# Nanobody mutations against Immunity protein 26

The target is Immunity protein 26 from Gammaproteobacteria, or possibly one domain of it: MKRVKFKIGDIVKVPVVDNLFVYGRILNDASIEIYNNVFDKLADVNELKGLGILFDCGIFSTAIKNGEWEIIGHIPFENEEDSWPKPKFIQDIINREKFCIYYKGERVQASKEEIINMDEQAMYKPEQLVERIKQSHLFE

The starting nanobody, numbered sequentially along its chain: DVQLQASGGGSVQAGGSLRLSCVASQNIDEDINMGWYRQVPGSQRERVALITQFTTNYAGSVEGRFTISRDNAKNSIYLQMNNLKPEDSAVYYCRAFGVDDYWGQGTQVTVSS

The predicted pose of the binder on its target:
Amino acid sequence: MKRVKFKIGDIVKVPVVDNLFVYGRILNDASIEIYNNVFDKLADVNELKGLGILFDCGIFSTAIKNGEWEIIGHIPFENEEDSWPKPKFIQDIINREKFCIYYKGERVQASKEEIINMDEQAMYKPEQLVERIKQSHLFE
Amino acid sequence: DVQLQASGGGSVQAGGSLRLSCVASQNIDEDINMGWYRQVPGSQRERVALITQFTTNYAGSVEGRFTISRDNAKNSIYLQMNNLKPEDSAVYYCRAFGVDDYWGQGTQVTVSS
Repeated sequence: MKRVKFKIGDIVKVPVVDNLFVYGRILNDASIEIYNNVFDKLADVNELKGLGILFDCGIFSTAIKNGEWEIIGHIPFENEEDSWPKPKFIQDIINREKFCIYYKGERVQASKEEIINMDEQAMYKPEQLVERIKQSHLFE
Repeated sequence: DVQLQASGGGSVQAGGSLRLSCVASQNIDEDINMGWYRQVPGSQRERVALITQFTTNYAGSVEGRFTISRDNAKNSIYLQMNNLKPEDSAVYYCRAFGVDDYWGQGTQVTVSS
């Protein structure tokens, strides 16, 4: 089976449970942002432009490359800055009192106060991403 | 997969210059980010320079002395390092990242007092 190529701004269909799915938009830095809505039928990609974002995170691309998460469209970024995932914190493995902020491939030392409302940097496997979506307000 | 090969390291006296090169094994899309990182033993790898399709960014410690550049026709990026200091001694790595993430092998830079 040929591996699917994809690029920043591609829209992917992410099956969640039964016939329900969400859409994601491919970001820079091996990341994806998830649109804040659930679907049971294919939407026009233009309908996505007005939706908010549930969250963004790093992902392993296996489900995209094997075709399980179908590419259904493309919404380019008008501003490169918007193509980057939001800053994420990293907690030092050895010194648990040390934090840094990861953004655009750079780590900058940060205080606990600076990261209090920030997601932790993590790479999600496809099944882990689906589980996070299931635990969101979309599936309460 | 893309393979990255960094070269151009060596020994130089303080105040000297070196030019690092990084060549990709296949054509690199213009929207992929390319960067130079460096690491001394016992420390975390730090970003030295980043070049995107639209911007360049530098670590404060090298700004004004180092210049990153890109030659898409040769699938290459470069790091021109001028006015080198002993603190610049490290293994330098190139990185290509966007939807995927690739690292090159390091090249040693040693700056003598």

All structures here are computed, and every statement about binding comes from a predicted score for the interface, not from a measurement.

Step 1. Two mutations go into the starting nanobody: F to M at position 54 in CDR2, and V to F at position 99 in CDR3. F54 rests against the target's E80, and V99 against its F6, K7 and I8. Predicted affinity increases sharply, and this design becomes the parent, the base for further mutations. M54 stays against E80 and adds a backbone hydrogen bond to it, while F99 reaches the target's F6, I26, A30, S31, I59 and S61. The binder's D31, T52 and T55 gain contacts, although its G98 loses backbone hydrogen bonds to the target's D29 and A30, and its D100 loses a salt bridge to K65. The ring probably fills a largely hydrophobic patch better than valine does, but the two mutations share the credit.

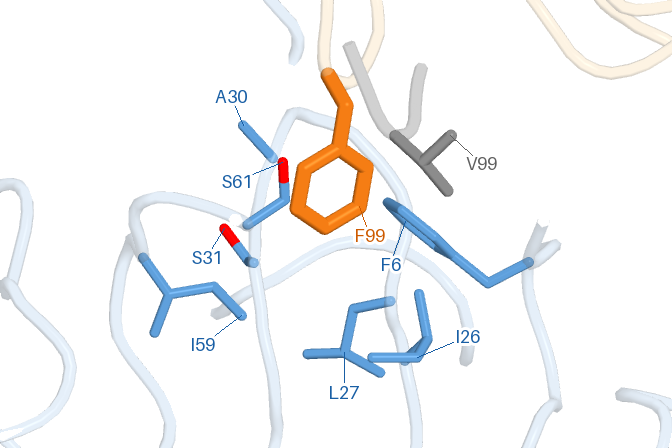
V to F at position 99, with the old side chain in gray, the new one in orange, and target residues including F6, I26, A30 and I59 in blue. In every panel, a dashed line is a polar contact in that particular model; the text counts only contacts that most of the models share.

Step 2. The mutation is Q to K at position 53, a CDR2 residue that only grazes the target's E80. Predicted binding is essentially unchanged, and the parent stays. The lysine also just brushes E80 and forms no salt bridge, while the binder's D31 and T52 lose some packing. A positive charge near an acid seems to earn little when the two do not pair up.

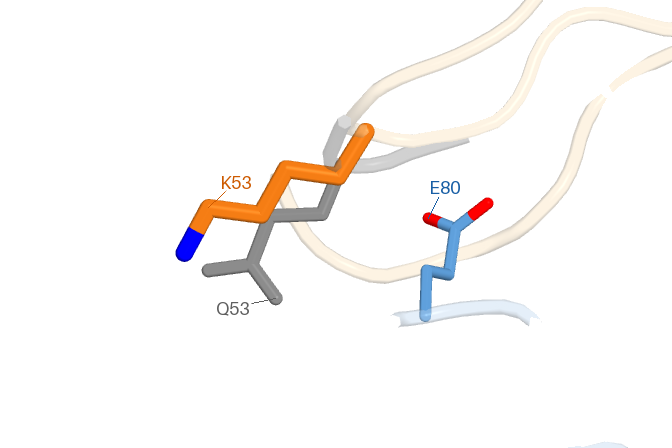
Q to K at position 53, beside the target's E80.

Step 3. In CDR3 we change F to I at position 97, where the ring lies against the target's D29, W84, K104 and G105. The variant is far less likely to bind, by the model, and is dropped. It has no reliable pose from which to read contacts. Isoleucine is still hydrophobic, so the site probably needs the particular size and flat shape of phenylalanine.

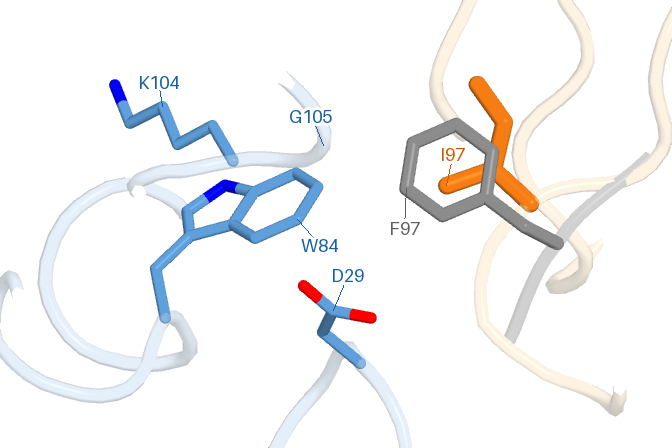
F to I at position 97, overlaid on the parent's pose with the target's D29, W84, K104 and G105.

Step 4. At the same site, against the target's D29, W84, K104 and G105, the mutation is now F to Y at position 97. This scores far below the parent, so F97 remains. Tyrosine keeps those neighbors and adds a hydrogen bond to the K104 backbone, while the binder's M54 loses its backbone bond to E80. These contacts hardly explain so large a drop. The hydroxyl may be costly to accommodate in a site that fits phenylalanine closely.

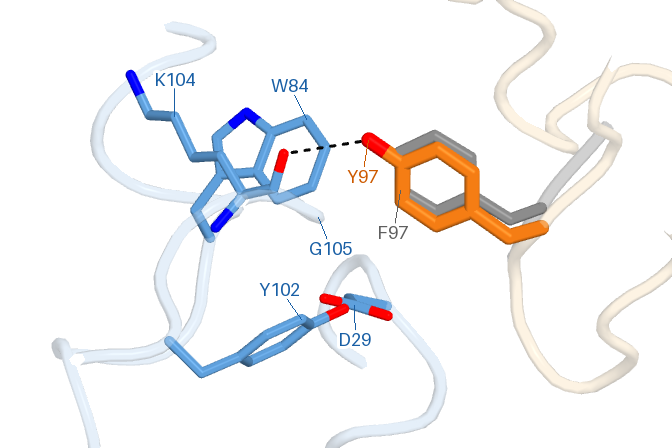
F to Y at position 97, among the target's D29, W84, Y102, K104 and G105.

Step 5. This step pairs N to G at position 33 in CDR1 with G to K at position 98 in CDR3. N33 hydrogen-bonds to the target's N28 and leans on W84, whereas G98 makes only glancing contact with D29 and A30. Predicted binding is greatly reduced, and neither mutation is kept. The model cannot place the variant with confidence. Glycine removes the side chain behind the N33 contacts, and lysine brings bulk and charge to the interface, so either could be responsible.

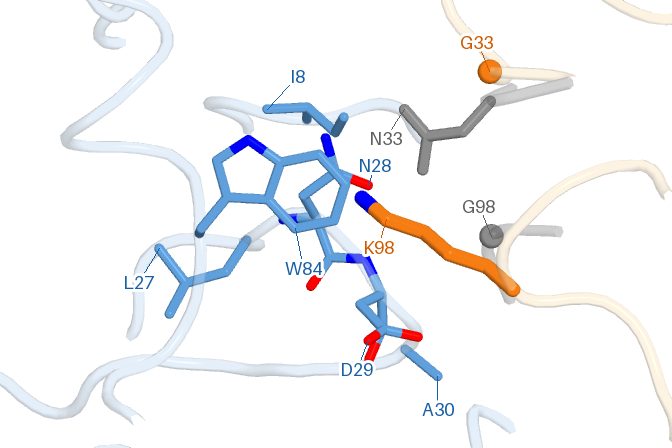
N to G at position 33 and G to K at position 98, set on the parent's pose near the target's N28, D29, A30 and W84.

Step 6. We combine N to S at position 33 with M to F at position 54, which restores the starting residue there. N33 engages the target's N28 and W84, and M54 sits against E80 with a backbone hydrogen bond. The pair ranks much lower and is set aside. No dependable pose emerges. Since the starting design docks with F54, I suspect serine is too short to stand in for asparagine, though this step does not separate the two mutations.

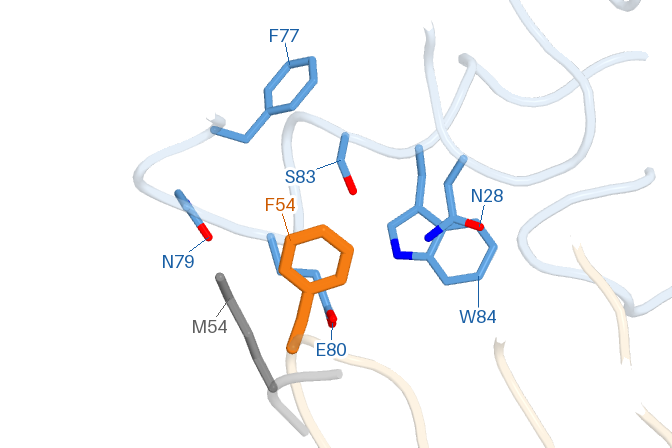
M to F at position 54, superposed on the parent's pose near the target's F77, E80, S83 and W84.

Step 7. The mutations are D to E at position 31 in CDR1 and T to I at position 52 in CDR2. D31 contacts the target's I8 and hydrogen-bonds to its backbone, and T52 both touches and hydrogen-bonds to E80. Predicted affinity decreases steeply, leaving the parent in place. The docking is uncertain, but isoleucine has no hydroxyl to offer E80, and the longer glutamate may be poorly spaced for the I8 backbone.

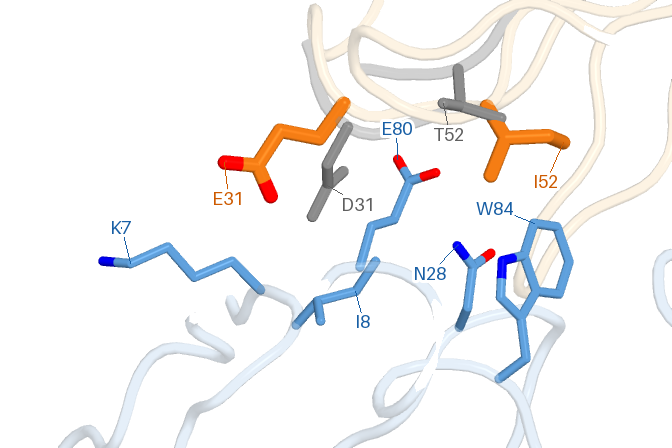
D to E at position 31 and T to I at position 52, laid onto the parent's pose with the target's K7, I8, E80 and W84.

Step 8. Here N to T at position 33 comes with F to S at position 99. N33 meets the target's N28 and W84, while F99 covers the patch around F6, I26 and I59. By the model, binding becomes much less likely, and the variant is discarded. It has no trustworthy pose. A small polar serine would leave much of that hydrophobic patch uncovered, and threonine may not reproduce the amide's hydrogen bond.

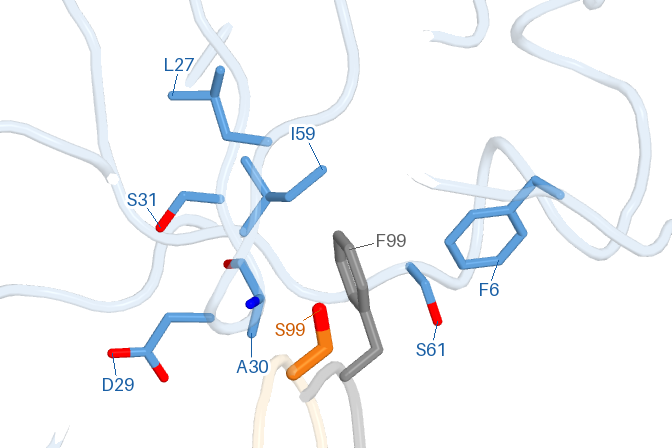
F to S at position 99, shown on the parent's pose with the target's F6, A30, S31, I59 and S61.

Step 9. Both mutations fall in CDR1: D to W at position 31 and N to G at position 33. The old residues hydrogen-bond to the target's I8 backbone and N28, respectively, and lie against I8 and W84. The result scores well below the parent, which stands. The model settles on no clear binding mode. Losing both polar side chains is a plausible cause, and tryptophan may also be too bulky beside I8.

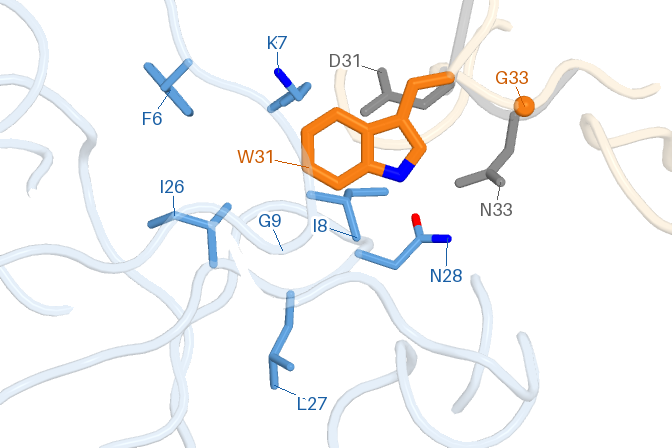
D to W at position 31 and N to G at position 33, overlaid on the parent's pose near the target's K7, I8, I26 and N28.

Step 10. The mutation is G to L at position 98, where the glycine in CDR3 only skims the target's D29 and A30. Predicted binding is improved, and this design is the new parent. The leucine side chain settles against the target's I8 and N28, and its backbone restores the hydrogen bonds to the D29 and A30 backbone that were lost in step 1. Next door, F99 shifts to contact the target's F6, K7, I8 and I26. The binder's D31 and T52 give up some packing, and its T55 loses a hydrogen bond to E80. Leucine probably fills space that glycine leaves empty, and may also steady the loop in a shape that pairs with the target's backbone.

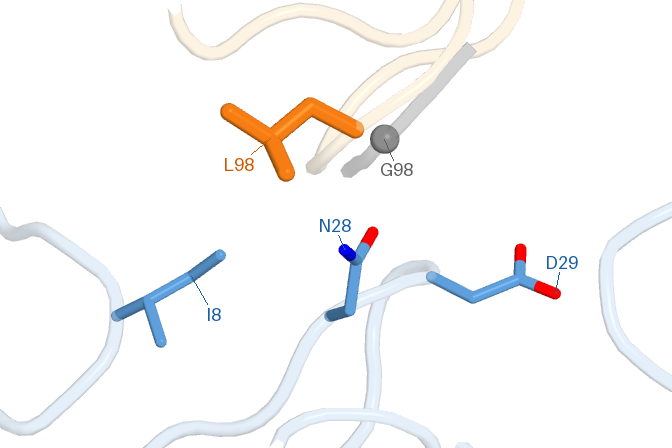
G to L at position 98, beside the target's I8, N28 and D29.

Step 11. In CDR3, R to T at position 95 accompanies L to Q at position 98. R95 lightly touches the target's Y102 and G105, while L98 lies against I8 and N28 and pairs with the backbone of D29 and A30. This variant ranks far lower and is not carried forward. Its placement is unreliable. Glutamine is a polar substitute for a leucine that rests on I8, but the loss of arginine could matter as much.

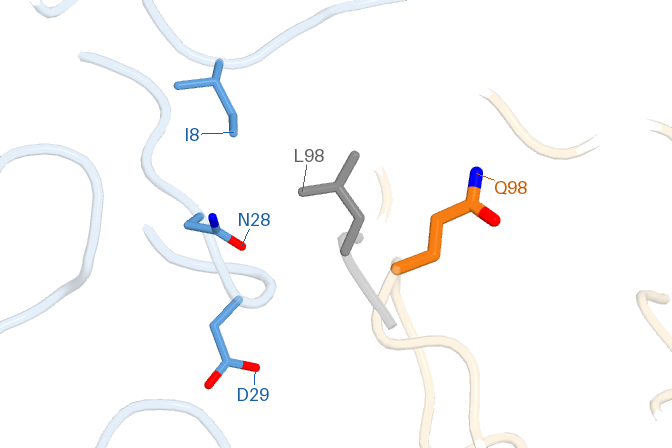
L to Q at position 98, set on the parent's pose with the target's I8, N28 and D29.

Step 12. Two neighbors change together, L to N at position 98 and F to V at position 99. Between them, the old side chains cover the target's F6, K7, I8, I26 and N28. Predicted affinity falls a long way, so the parent is retained. The nanobody now docks differently: N98 hydrogen-bonds to the target's R107 and Q121 and touches M123, while V99 makes a backbone bond to R107 and lies against Q121. I read this as a sign that the original site loses its appeal with less hydrophobic bulk on the loop, and that the new contacts do not compensate.

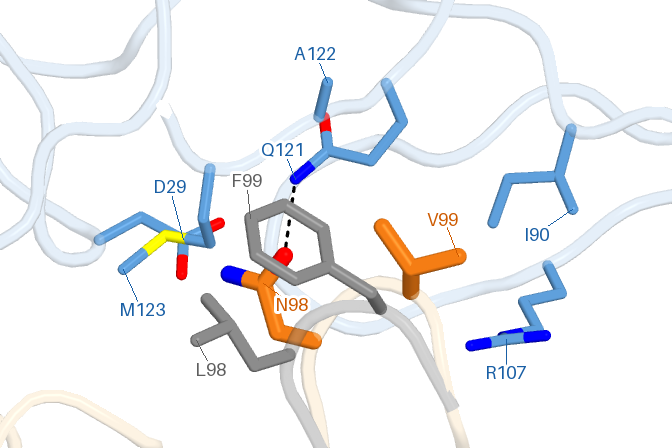
L to N at position 98 and F to V at position 99, with the parent laid onto the new pose near the target's R107, Q121 and M123.

Step 13. We make F to T at position 99, replacing the ring that contacts the target's F6, K7, I8 and I26. Predicted binding is strongly reduced, and F99 stays. The model offers no convincing pose. This mutation stands alone, so position 99 itself matters, probably because a short, partly polar side chain cannot cover the hydrophobic patch.

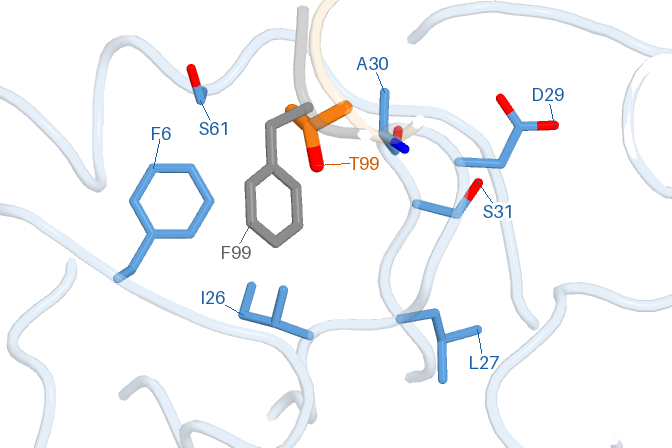
F to T at position 99, superposed on the parent's pose with the target's F6, I26, A30 and S61.

Step 14. This step joins N to F at position 33 with L to I at position 98. Both old residues contact the target's N28, with N33 also against W84 and L98 against I8. The design is much less likely to bind, by the model, and is passed over. No pose is well supported. Phenylalanine cannot make the side-chain hydrogen bond to N28, and isoleucine, which branches close to the backbone, could disturb the pairing with D29 and A30.

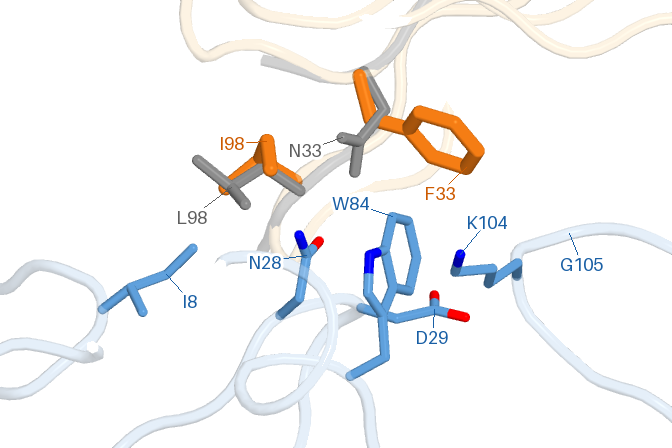
N to F at position 33 and L to I at position 98, laid onto the parent's pose near the target's I8, N28, D29 and W84.

Step 15. The mutation is R to G at position 95, at the base of CDR3, where arginine has only marginal contact with the target's Y102 and G105. It scores far below the parent, so R95 is kept. The variant cannot be docked with confidence, which those light contacts do not explain. Arginine may support the shape of CDR3 or contribute a useful charge, and either role could also account for step 11.

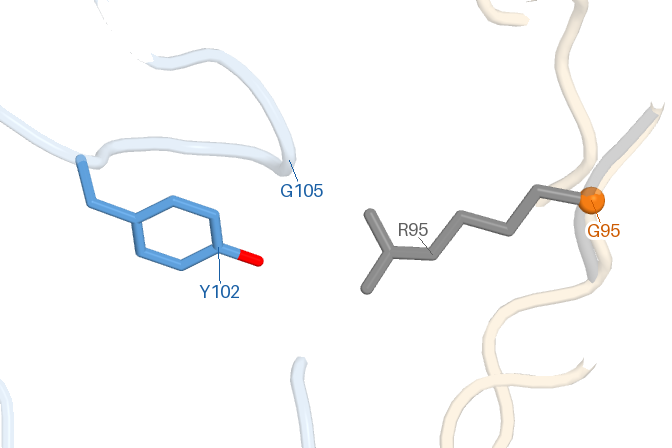
R to G at position 95, shown on the parent's pose with the target's Y102 and G105.

Step 16. In CDR2 we change L to F at position 50, a residue that just reaches the target's K104. Predicted affinity decreases markedly, and the parent holds. There is no reliable structure to inspect, and the old contact tells us little. The larger ring may crowd the space near the target's K104 and W84.

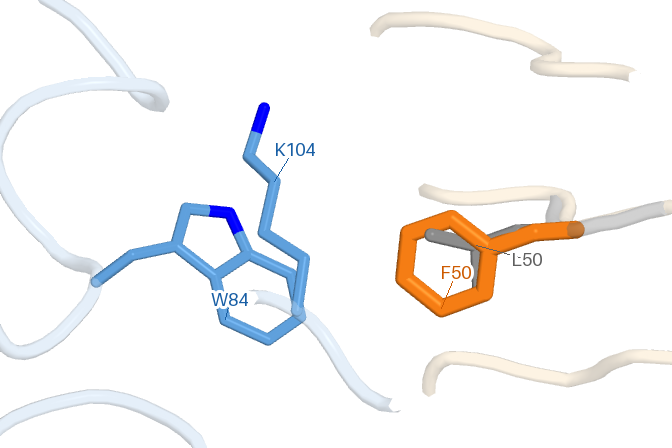
L to F at position 50, overlaid on the parent's pose beside the target's W84 and K104.

Step 17. The mutations are F to L at position 97 and F to L at position 99. F97 sits against the target's D29, W84 and G105, and F99 against F6, K7, I8 and I26. The double mutant ranks far lower and is not adopted. Its binding mode is unresolved. Both positions remain hydrophobic, so ring size and shape seem to matter at one or both.

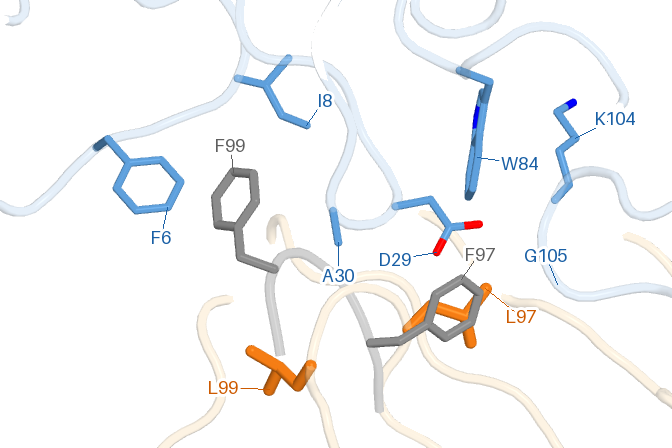
F to L at positions 97 and 99, set on the parent's pose with the target's F6, I8, D29, W84 and G105.

The best design overall is the one from step 10, carrying F to M at position 54, G to L at position 98 and V to F at position 99. It has a confidently modelled interface and is far more likely to bind than the start, by the model.

Its sequence is: DVQLQASGGGSVQAGGSLRLSCVASQNIDEDINMGWYRQVPGSQRERVALITQMTTNYAGSVEGRFTISRDNAKNSIYLQMNNLKPEDSAVYYCRAFLFDDYWGQGTQVTVSS

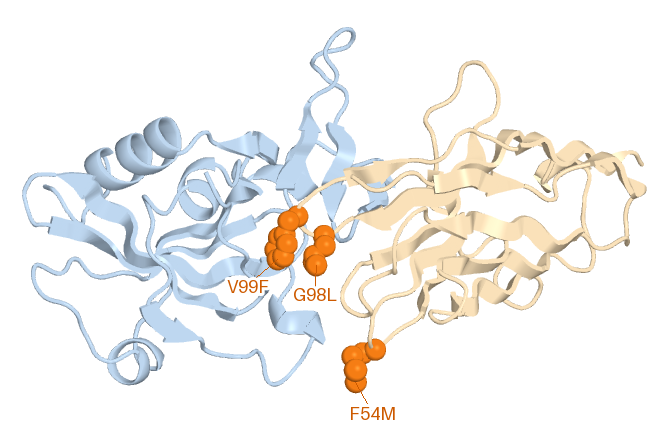
The final complex, with the target in pale blue, the binder in pale orange, and the side chains that differ from the start as orange spheres.

For this target, the predictions favor a hydrophobic run at binder positions 97 to 99. Position 97 prefers phenylalanine against the target's D29, W84 and G105, and even tyrosine is a poor substitute. Position 98 does best with leucine, its side chain against I8 and N28 and its backbone paired with D29 and A30. Position 99 favors phenylalanine on the patch formed by F6, K7, I8 and I26.

Around that run, the favored design keeps well-placed polar contacts. The binder's N33 bonds to the target's N28 beside W84, and every variant replacing it ranks far lower, though always with a second mutation present. The binder's T52 and M54 engage E80, with methionine's own contribution never isolated. In the framework, Y37 bonds to the target's G105 backbone, and R47 bonds to the K104 backbone and forms a salt bridge with E106, but neither is tested by mutation.

The predictions argue against replacing the phenylalanine at 97, putting a small polar residue at 99, removing R95 or enlarging L50 to phenylalanine. The latter two show that light contact with the target does not make a position free to change, even though position 53 accepts lysine with little predicted effect.